User: The target is a bacterial DUF433 domain-containing protein: MSRGVKTWQQTEALLAVMTRAEKAQLLQWVVRDLGDAFPGVESSPGVCGGEPCIVRTRIPVWLLVQARRLGASEADLLQAYPSLRAEDLANAWAYYRSHRREIERQIREHEEA
The starting antibody Fv, numbered sequentially along each chain, is: VH: DVQLQESGPSLVKPSQTLSLTCSVTGDSISDFVWSWIRKFPGNRLEYMGYVSDDGRTGYNPSLKSRISITRDTSKNQYYLDLNSVTTEDTATYYCANELLEYWGQGTLVTVSA VL: DIVLTQSPATLSVTPGNSVSLSCRASQSVIMFLHWYQQKSHESPRLLIKFRKQLESGIPSRFSGSGSGTDFTLSINSVETEDFGMYFCQQSKDGPATFGGGTKLEIK

The two are predicted to dock like this:
Amino acid sequence: MSRGVKTWQQTEALLAVMTRAEKAQLLQWVVRDLGDAFPGVESSPGVCGGEPCIVRTRIPVWLLVQARRLGASEADLLQAYPSLRAEDLANAWAYYRSHRREIERQIREHEEA
Amino acid sequence: DVQLQESGPSLVKPSQTLSLTCSVTGDSISDFVWSWIRKFPGNRLEYMGYVSDDGRTGYNPSLKSRISITRDTSKNQYYLDLNSVTTEDTATYYCANELLEYWGQGTLVTVSA
Amino acid sequence: DIVLTQSPATLSVTPGNSVSLSCRASQSVIMFLHWYQQKSHESPRLLIKFRKQLESGIPSRFSGSGSGTDFTLSINSVETEDFGMYFCQQSKDGPATFGGGTKLEIK
Repeated sequence: MSRGVKTWQQTEALLAVMTRAEKAQLLQWVVRDLGDAFPGVESSPGVCGGEPCIVRTRIPVWLLVQARRLGASEADLLQAYPSLRAEDLANAWAYYRSHRREIERQIREHEEA
Repeated sequence: DVQLQESGPSLVKPSQTLSLTCSVTGDSISDFVWSWIRKFPGNRLEYMGYVSDDGRTGYNPSLKSRISITRDTSKNQYYLDLNSVTTEDTATYYCANELLEYWGQGTLVTVSA
Repeated sequence: DIVLTQSPATLSVTPGNSVSLSCRASQSVIMFLHWYQQKSHESPRLLIKFRKQLESGIPSRFSGSGSGTDFTLSINSVETEDFGMYFCQQSKDGPATFGGGTKLEIK
């Protein structure tokens, strides 16, 4: 049995006996432990100047948002970048919705430069 | 830092197969998309094709019957094979990443009888 | 294939003057247009990606503009190190294609 499956089975057992208050505390701890992690998007020094990019790629979220504004379809994006998958675009849009000010600032900076 | 280095023969006879190696350091080739480009005498650049993070390939239609791009993730290398070469395949050959941000130094291959 | 036509083929300039290089696409590439410099015996060097984004380490005297089918690379106050070949490249449709280049040379 893999390490991940064993860990998850143990976690499920703990959750089954926890009160709702204890689960709320666990959720707060998980949120704090993850920090600013986001599914499928990460910011790494030296990659895209530290801007949020799709994991496994050097494609920043702001670029994908701007391309859509300029008329690119999702099909156009997937064709233009062999590294992209449909789930990557979904993750980019979700990131944008929750980090709108950040992404809008990046778009403005790159357009006004 | 990502670095790419081309290697292979500098002289190939007509009708033979041109075979080149790109050695990559700084990233695992299994995580990214990698490209081959060539520059003909007279400053014409041609995108040849790619191999993706999951092993898919895409080739320039002008080369599709003659080109093969493969990889060996254990050696962190990817390869170009171009079959049935003619003197018109004389060019400097470059390896590069998906977005053509990082290029190897290039290797001149002369096809001559 | 998307054809990229660069003009002029050769541009002679005195250092200190400013220049603009043109790239025209046979069909819209939206913002998927990139600019490269290549000096003799060197590999291409990415200058501008996605029509306007200056690559890290590239001097601010370089800038890009345009969208769709008409794109311009501008170099303010050309320096002696700027002489060489300049290529545009599109990544909108496969296969990626390059323009024929503009040679920037000293007047």

Reply: The structures and binding effects discussed here are predicted by computer, not measured in a laboratory.

User: Heavy-chain Tyr102 hydrogen-bonds to target Arg58, while light-chain Arg51 and Lys92 form salt bridges with target Glu111 and Asp76, respectively. Would the antibody bind better or worse after heavy-chain Tyr102Trp + light-chain Arg51Asn + Lys92Asn?

Reply: Worse, by prediction. The tryptophan rests against target Arg58 without the hydrogen bond, and neither asparagine replaces the lost salt bridge. Giving up these polar interactions probably costs binding, though the individual effects can't be separated.

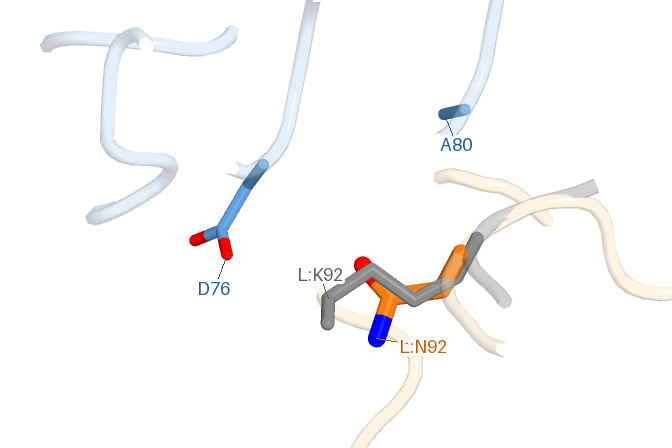
Light-chain Lys92Asn beside target Asp76 and Ala80, with the old side chain gray, the new one orange and target residues blue. The close-ups each come from a single predicted structure, whose polar contacts are dashed; the text goes by what most predictions agree on, which may be fewer bonds.

User: Light-chain Asp93 grazes target Gln79. Is the Asp93Glu variant worse at binding than the parent sequence?

Reply: No, it is predicted to be equivalent. Glutamate keeps the charge and the same faint contact, so its extra length seems to add nothing. The parent sequence stays.

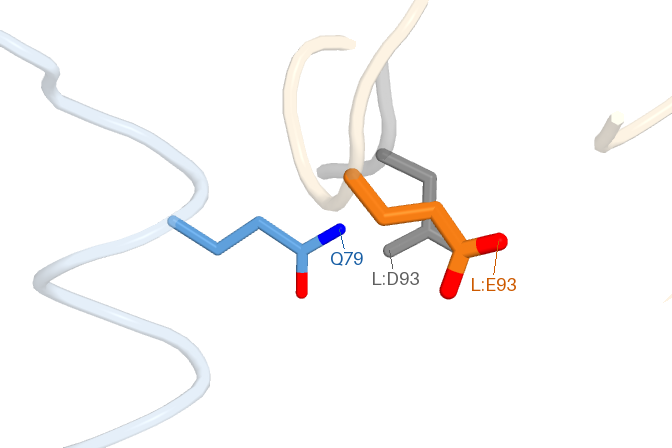
Light-chain Asp93Glu beside target Gln79.

User: Heavy-chain Glu98 lies against target Pro82 and Ser83, hydrogen-bonding to the serine's backbone and side chain. Light-chain Arg51 and Lys92 have their salt bridges. Is heavy-chain Glu98Thr + light-chain Arg51Phe + Lys92His harmful or helpful?

Reply: Very harmful, the prediction says. The complex can't be modelled reliably, so the new contacts are unknown. Removing charged partners across both chains may leave too little to orient the antibody.

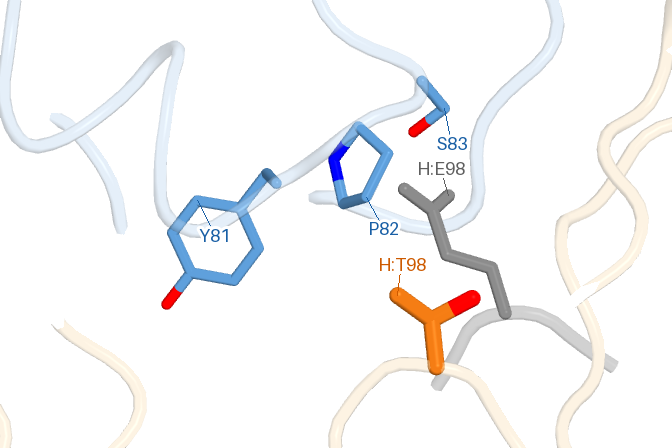
Heavy-chain Glu98Thr with target Tyr81, Pro82 and Ser83.

User: Should I expect heavy-chain Glu98Val alone, at that contact with target Pro82 and Ser83, to leave binding intact or change it?

Reply: Expect a change for the worse. Valine still touches target Pro82, but its hydrocarbon side chain cannot hydrogen-bond to Ser83. That suggests this position needs a hydrogen-bond acceptor able to reach the serine.

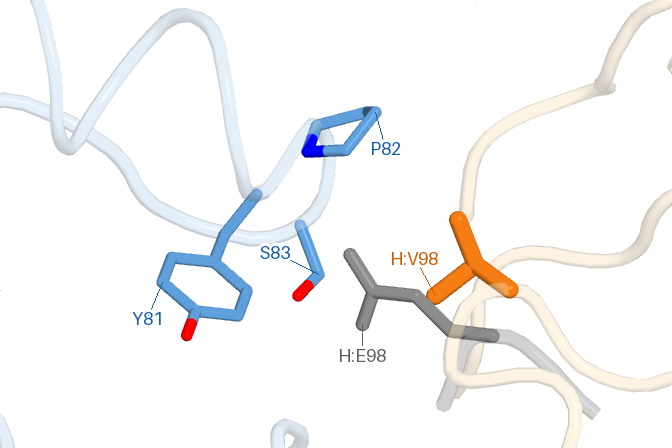
Heavy-chain Glu98Val with target Tyr81, Pro82 and Ser83.

User: Heavy-chain Glu101 forms a salt bridge with target Arg58. Would binding be better or worse after Glu101Asp?

Reply: Neither; it is predicted to be similar. The shorter acid keeps the salt bridge, so either length appears to serve. Light-chain Gln53 also gains a hydrogen bond to target His110, but the parent sequence stays.

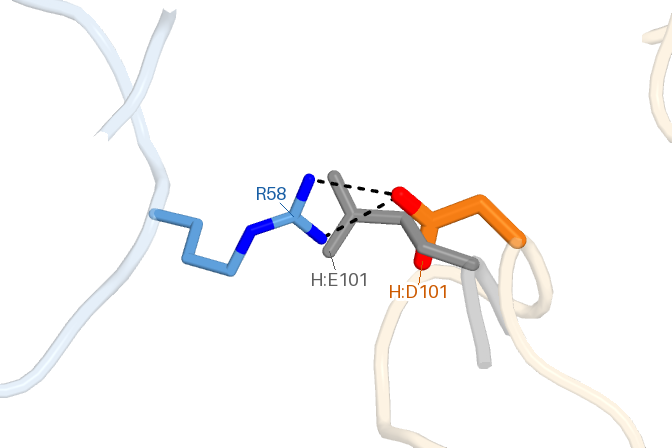
Heavy-chain Glu101Asp beside target Arg58.

User: Heavy-chain Tyr50 rests on target Pro82, and light-chain Arg51 and Lys92 pair with target Glu111 and Asp76. Is heavy-chain Tyr50Gly + light-chain Arg51Lys + Lys92Arg worse than the parent sequence?

Reply: Yes, far worse in the prediction, with no trustworthy arrangement of the complex. Both light-chain mutations preserve charge, whereas glycine removes an aromatic ring, a good partner for proline. That makes Tyr50Gly the main suspect, though it isn't tested alone.

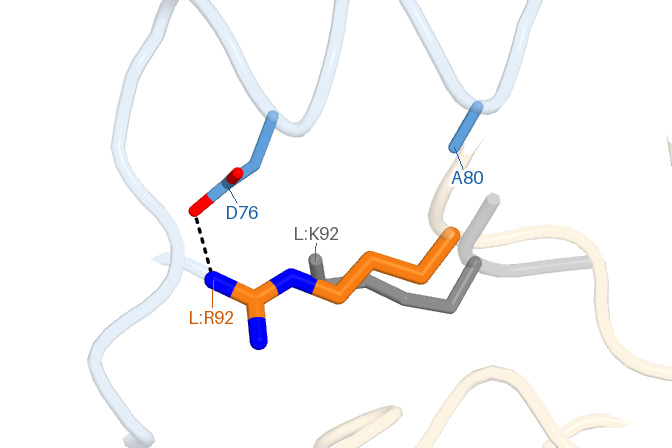
Light-chain Lys92Arg with target Asp76 and Ala80.

User: Heavy-chain Val33 touches target Pro82 and Ser83, and heavy-chain Asp53 forms salt bridges with target Arg56 and Arg85. Light-chain Gln53 lies against target Trp62 and His110. Is heavy-chain Val33Ala + Asp53Tyr + light-chain Gln53Met harmful or helpful?

Reply: Helpful, as modelled, and this becomes the parent sequence. The tyrosine lies against target Arg56 and Ser83, the methionine against Trp62, and the alanine only skims Pro82 and Ser83. Heavy-chain Asp31 now touches target Arg56, and heavy-chain Phe32 gains a backbone-to-backbone hydrogen bond with it. A closer fit along this target loop may outweigh the lost salt bridges, but no single mutation can be credited.

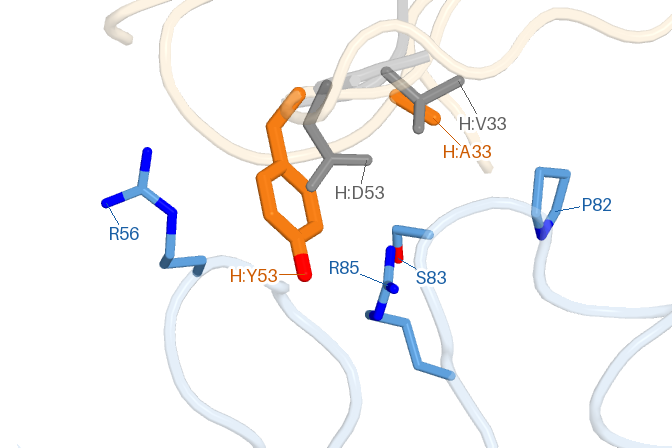
Heavy-chain Val33Ala + Asp53Tyr with target Arg56, Pro82, Ser83 and Arg85.

User: Light-chain Phe32 nestles among target Ala72, Leu77, Ala80 and Tyr81. Heavy-chain Ser52 brushes target Pro82 and Ser83, and light-chain Ser91 brushes target Gln79 and Ala80. Should I expect heavy-chain Ser52Pro + light-chain Phe32Leu + Ser91Tyr to leave binding intact?

Reply: No, expect it to become much worse. The leucine leaves the hydrophobic patch and only grazes target Asp76, although the tyrosine meets Ala80. The proline makes little contact, and heavy-chain Arg56 loses its hydrogen bond to the backbone of target Pro82. Both the vacated patch and a disturbed heavy-chain loop could contribute.

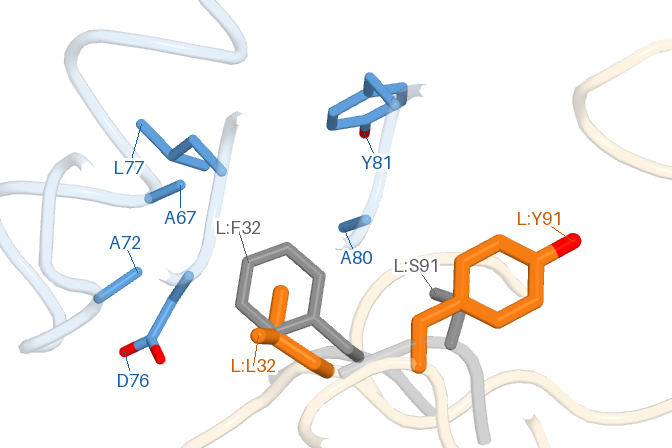
Light-chain Phe32Leu + Ser91Tyr with target Ala72, Asp76, Leu77, Ala80 and Tyr81.

User: Heavy-chain Ser30 has a backbone hydrogen bond with target Arg56. Heavy-chain Asp54 pairs with target Arg85, and light-chain Lys92 with target Asp76. Would binding be better or worse after heavy-chain Ser30Glu + Asp54Gln + light-chain Lys92Arg?

Reply: Worse, according to the prediction. The arginine keeps the salt bridge, but neither new heavy-chain residue holds onto the target. Heavy-chain Asp31 picks up target Arg85, yet heavy-chain Asp27 loses its salt bridge to target Arg58, and heavy-chain Phe32 its backbone bond. The cost probably lies in these heavy-chain loops.

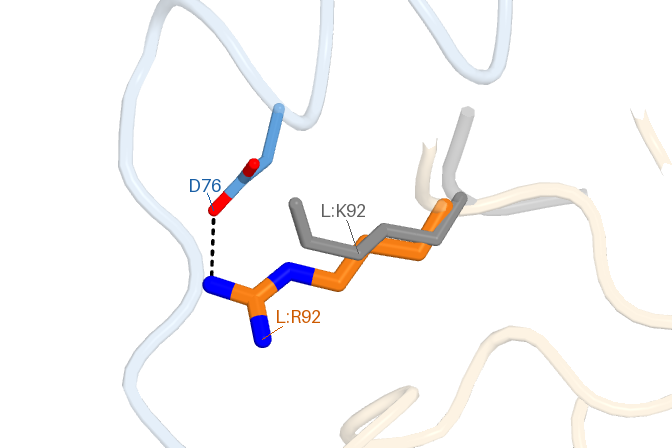
Light-chain Lys92Arg beside target Asp76.

User: Light-chain Ser91 sits just within reach of target Gln79 and Ala80. Is the Ser91Asp variant worse than the parent sequence?

Reply: Yes, it is computed to be worse. Aspartate only skims target Ala80, so the contacts explain little. Placing a charge at the interface without a partner may be the cost.

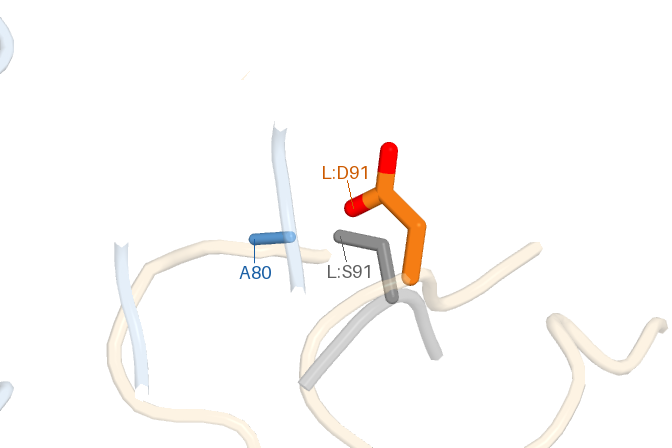
Light-chain Ser91Asp beside target Ala80.

User: In the heavy chain, Phe32 lies along target Arg56, Thr57 and Arg58; Arg56 hydrogen-bonds to the backbone of target Pro82, Ser83 and Leu84, near the like charge of Arg85; and Glu98 bonds to target Ser83. Is heavy-chain Phe32Met + Arg56Asp + Glu98Asp harmful or helpful?

Reply: Neither; it is predicted to be roughly neutral, and the parent sequence stays. Heavy-chain Asp98 keeps the bonds to target Ser83, supporting the value of an acid there. The methionine touches target Arg56 and Ser83, while heavy-chain Asp56 disengages. New hydrogen bonds from heavy-chain Ala33 and Ser52 to target Ser83 and Pro82 may offset the losses, which include salt bridges to target Arg58 and Arg85.

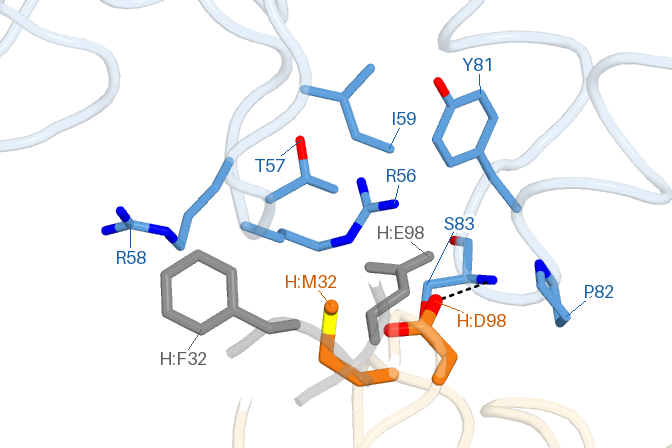
Heavy-chain Phe32Met + Glu98Asp with target Arg56, Thr57, Arg58, Pro82 and Ser83.

User: Heavy-chain Tyr53 rests on target Arg56 and Ser83, light-chain Lys52 touches target Glu111, and light-chain Lys92 pairs with target Asp76. Should I expect heavy-chain Tyr53Asn + light-chain Lys52Thr + Lys92Arg to leave binding intact or change it?

Reply: The predicted change is for the worse. The arginine again keeps the salt bridge, but the threonine loses target Glu111 and the asparagine retains only Ser83. Heavy-chain Asp31 and Phe32 also loosen their hold on target Arg56, hinting that the tyrosine ring helps organize that region.

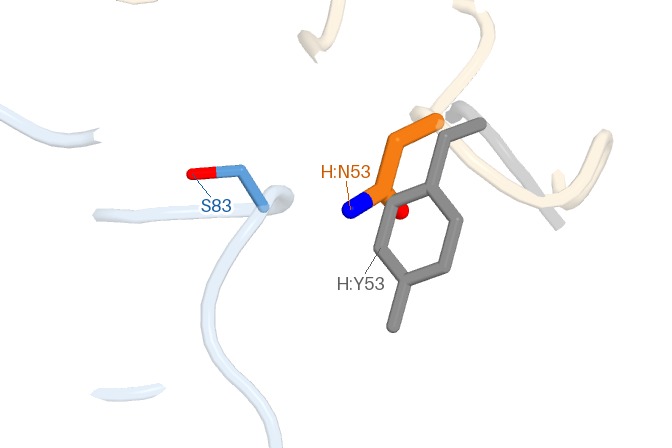
Heavy-chain Tyr53Asn beside target Ser83, with the old binder superimposed on the new pose.

User: Heavy-chain Asp31 lies against target Arg56 and forms a salt bridge with it. Would binding be better or worse after Asp31Tyr?

Reply: Neither; the prediction is about the same. Tyrosine gives up the salt bridge but lies against the arginine, apparently an even trade. The parent sequence stays.

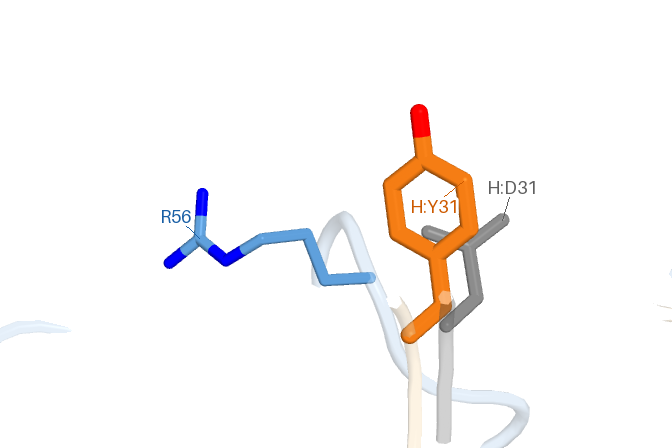
Heavy-chain Asp31Tyr beside target Arg56.

User: Light-chain Met31 touches Ala67 and Leu70 on a target helix. Is the Met31His variant worse than the parent sequence?

Reply: No, it is predicted to bind better, and it becomes the parent sequence. Histidine touches the same residues, while heavy-chain Ala33 gains contact with target Ser83 and light-chain Lys52 loses target Glu111. A compact ring may suit the helix surface, but the contacts don't clearly explain the gain.

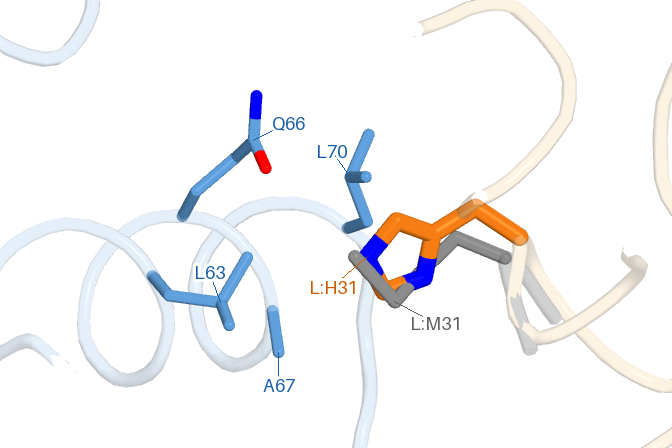
Light-chain Met31His with target Leu63, Gln66, Ala67 and Leu70.

User: In the heavy chain, Asp31 pairs with target Arg56, Phe32 lies along target Arg56 through Arg58 with a backbone hydrogen bond, and Ser52 grazes target Pro82 and Ser83. Is heavy-chain Asp31Tyr + Phe32Gly + Ser52Thr harmful or helpful?

Reply: Helpful, by prediction, so these mutations carry forward. The tyrosine spans target Arg56 and Arg58, the glycine keeps the backbone bond, and the threonine settles against Pro82. Light-chain Met53 gains contact with target His110, and light-chain Gly94 a backbone hydrogen bond with target Gln79. Since Asp31Tyr alone is neutral in an earlier parent sequence, the gain probably involves its companions, with glycine perhaps making room for the ring.

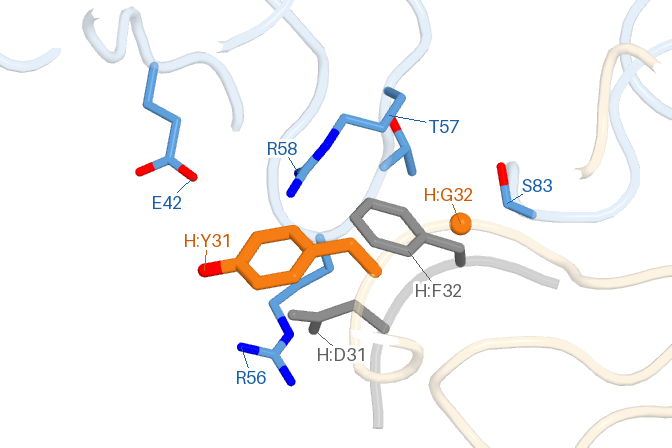
Heavy-chain Asp31Tyr + Phe32Gly with target Glu42, Arg56, Thr57, Arg58 and Ser83.

User: Heavy-chain Arg56 bonds to the target backbone from Pro82 to Leu84. Light-chain Phe32 touches target Ala72, Ala80 and Tyr81, and light-chain Lys52 is back against target Glu111. Should I expect heavy-chain Arg56Asp + light-chain Phe32Asn + Lys52Arg to leave binding intact?

Reply: No, expect a large change for the worse. The antibody shifts and the aspartate disengages. The asparagine hydrogen-bonds to target Asp76 and Gln79, and the arginine to the backbone of target Leu70, but light-chain Ile30 and His31 lose hydrophobic contacts. Arg56Asp is tolerated in an earlier combination, so suspicion falls on losing light-chain Phe32, though that isn't isolated.

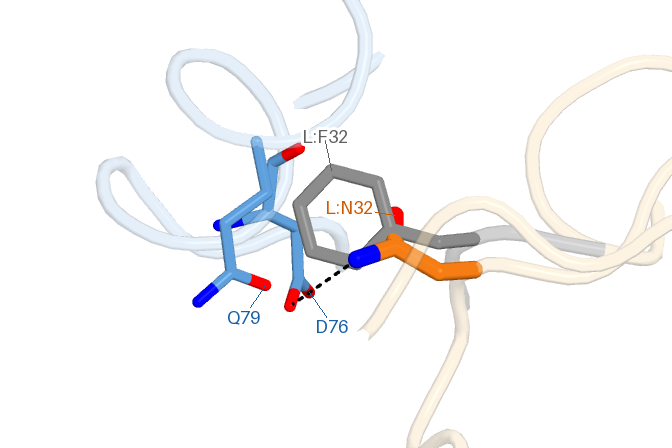
Light-chain Phe32Asn with target Asp76 and Gln79, the old binder superimposed on the new pose.

User: Light-chain Arg51 now has no lasting contact with the target. Would binding be better or worse after Arg51Ala?

Reply: Neither; it is predicted to be similar. Alanine also stays clear of the target, so this side chain seems dispensable in the current arrangement. The parent sequence stays.

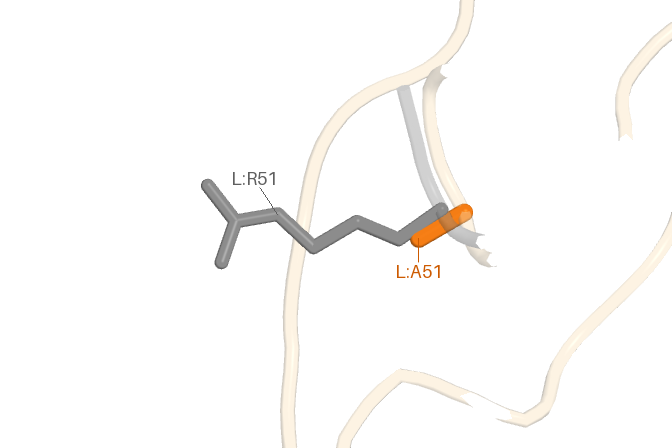
Light-chain Arg51Ala, with no target residue close enough to draw.

User: Which design is best overall, and what does this target want from a binder?

Reply: The best carries heavy-chain Asp31Tyr + Phe32Gly + Val33Ala + Ser52Thr + Asp53Tyr and light-chain Met31His + Gln53Met. It is predicted to bind far better than the starting antibody, with a confidently modelled interface.

Its sequence is: VH: DVQLQESGPSLVKPSQTLSLTCSVTGDSISYGAWSWIRKFPGNRLEYMGYVTYDGRTGYNPSLKSRISITRDTSKNQYYLDLNSVTTEDTATYYCANELLEYWGQGTLVTVSA VL: DIVLTQSPATLSVTPGNSVSLSCRASQSVIHFLHWYQQKSHESPRLLIKFRKMLESGIPSRFSGSGSGTDFTLSINSVETEDFGMYFCQQSKDGPATFGGGTKLEIK

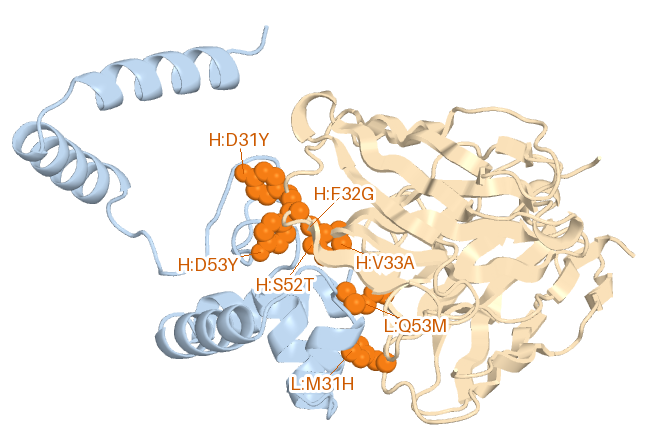
The whole final complex, with the target pale blue, the binder pale orange and side chains that differ from the start as orange spheres.

The predictions favor a heavy chain that grips the target loop around Pro82 and Ser83, with an acid at position 98 bonding to the serine and Tyr50 and Thr52 against the proline. For target Arg56 and Arg58, they favor heavy-chain tyrosines at 31 and 53, with a backbone hydrogen bond from Gly32 between them. Heavy-chain Asp27 and Asp54 supply salt bridges to target Arg58 and Arg85.

In the light chain, they favor rings and hydrophobic side chains against the target's helical face: Ile30 and His31 at target Leu70, Phe32 and Phe50 at target Tyr81, and Met53 at target Trp62. The best design also keeps a positive charge at light-chain position 92, facing target Asp76.

The predictions argue against valine at heavy-chain position 98 and aspartate at light-chain position 91. Replacing heavy-chain Tyr50 or light-chain Phe32 with something smaller also looks risky, though that evidence comes only from combined mutations.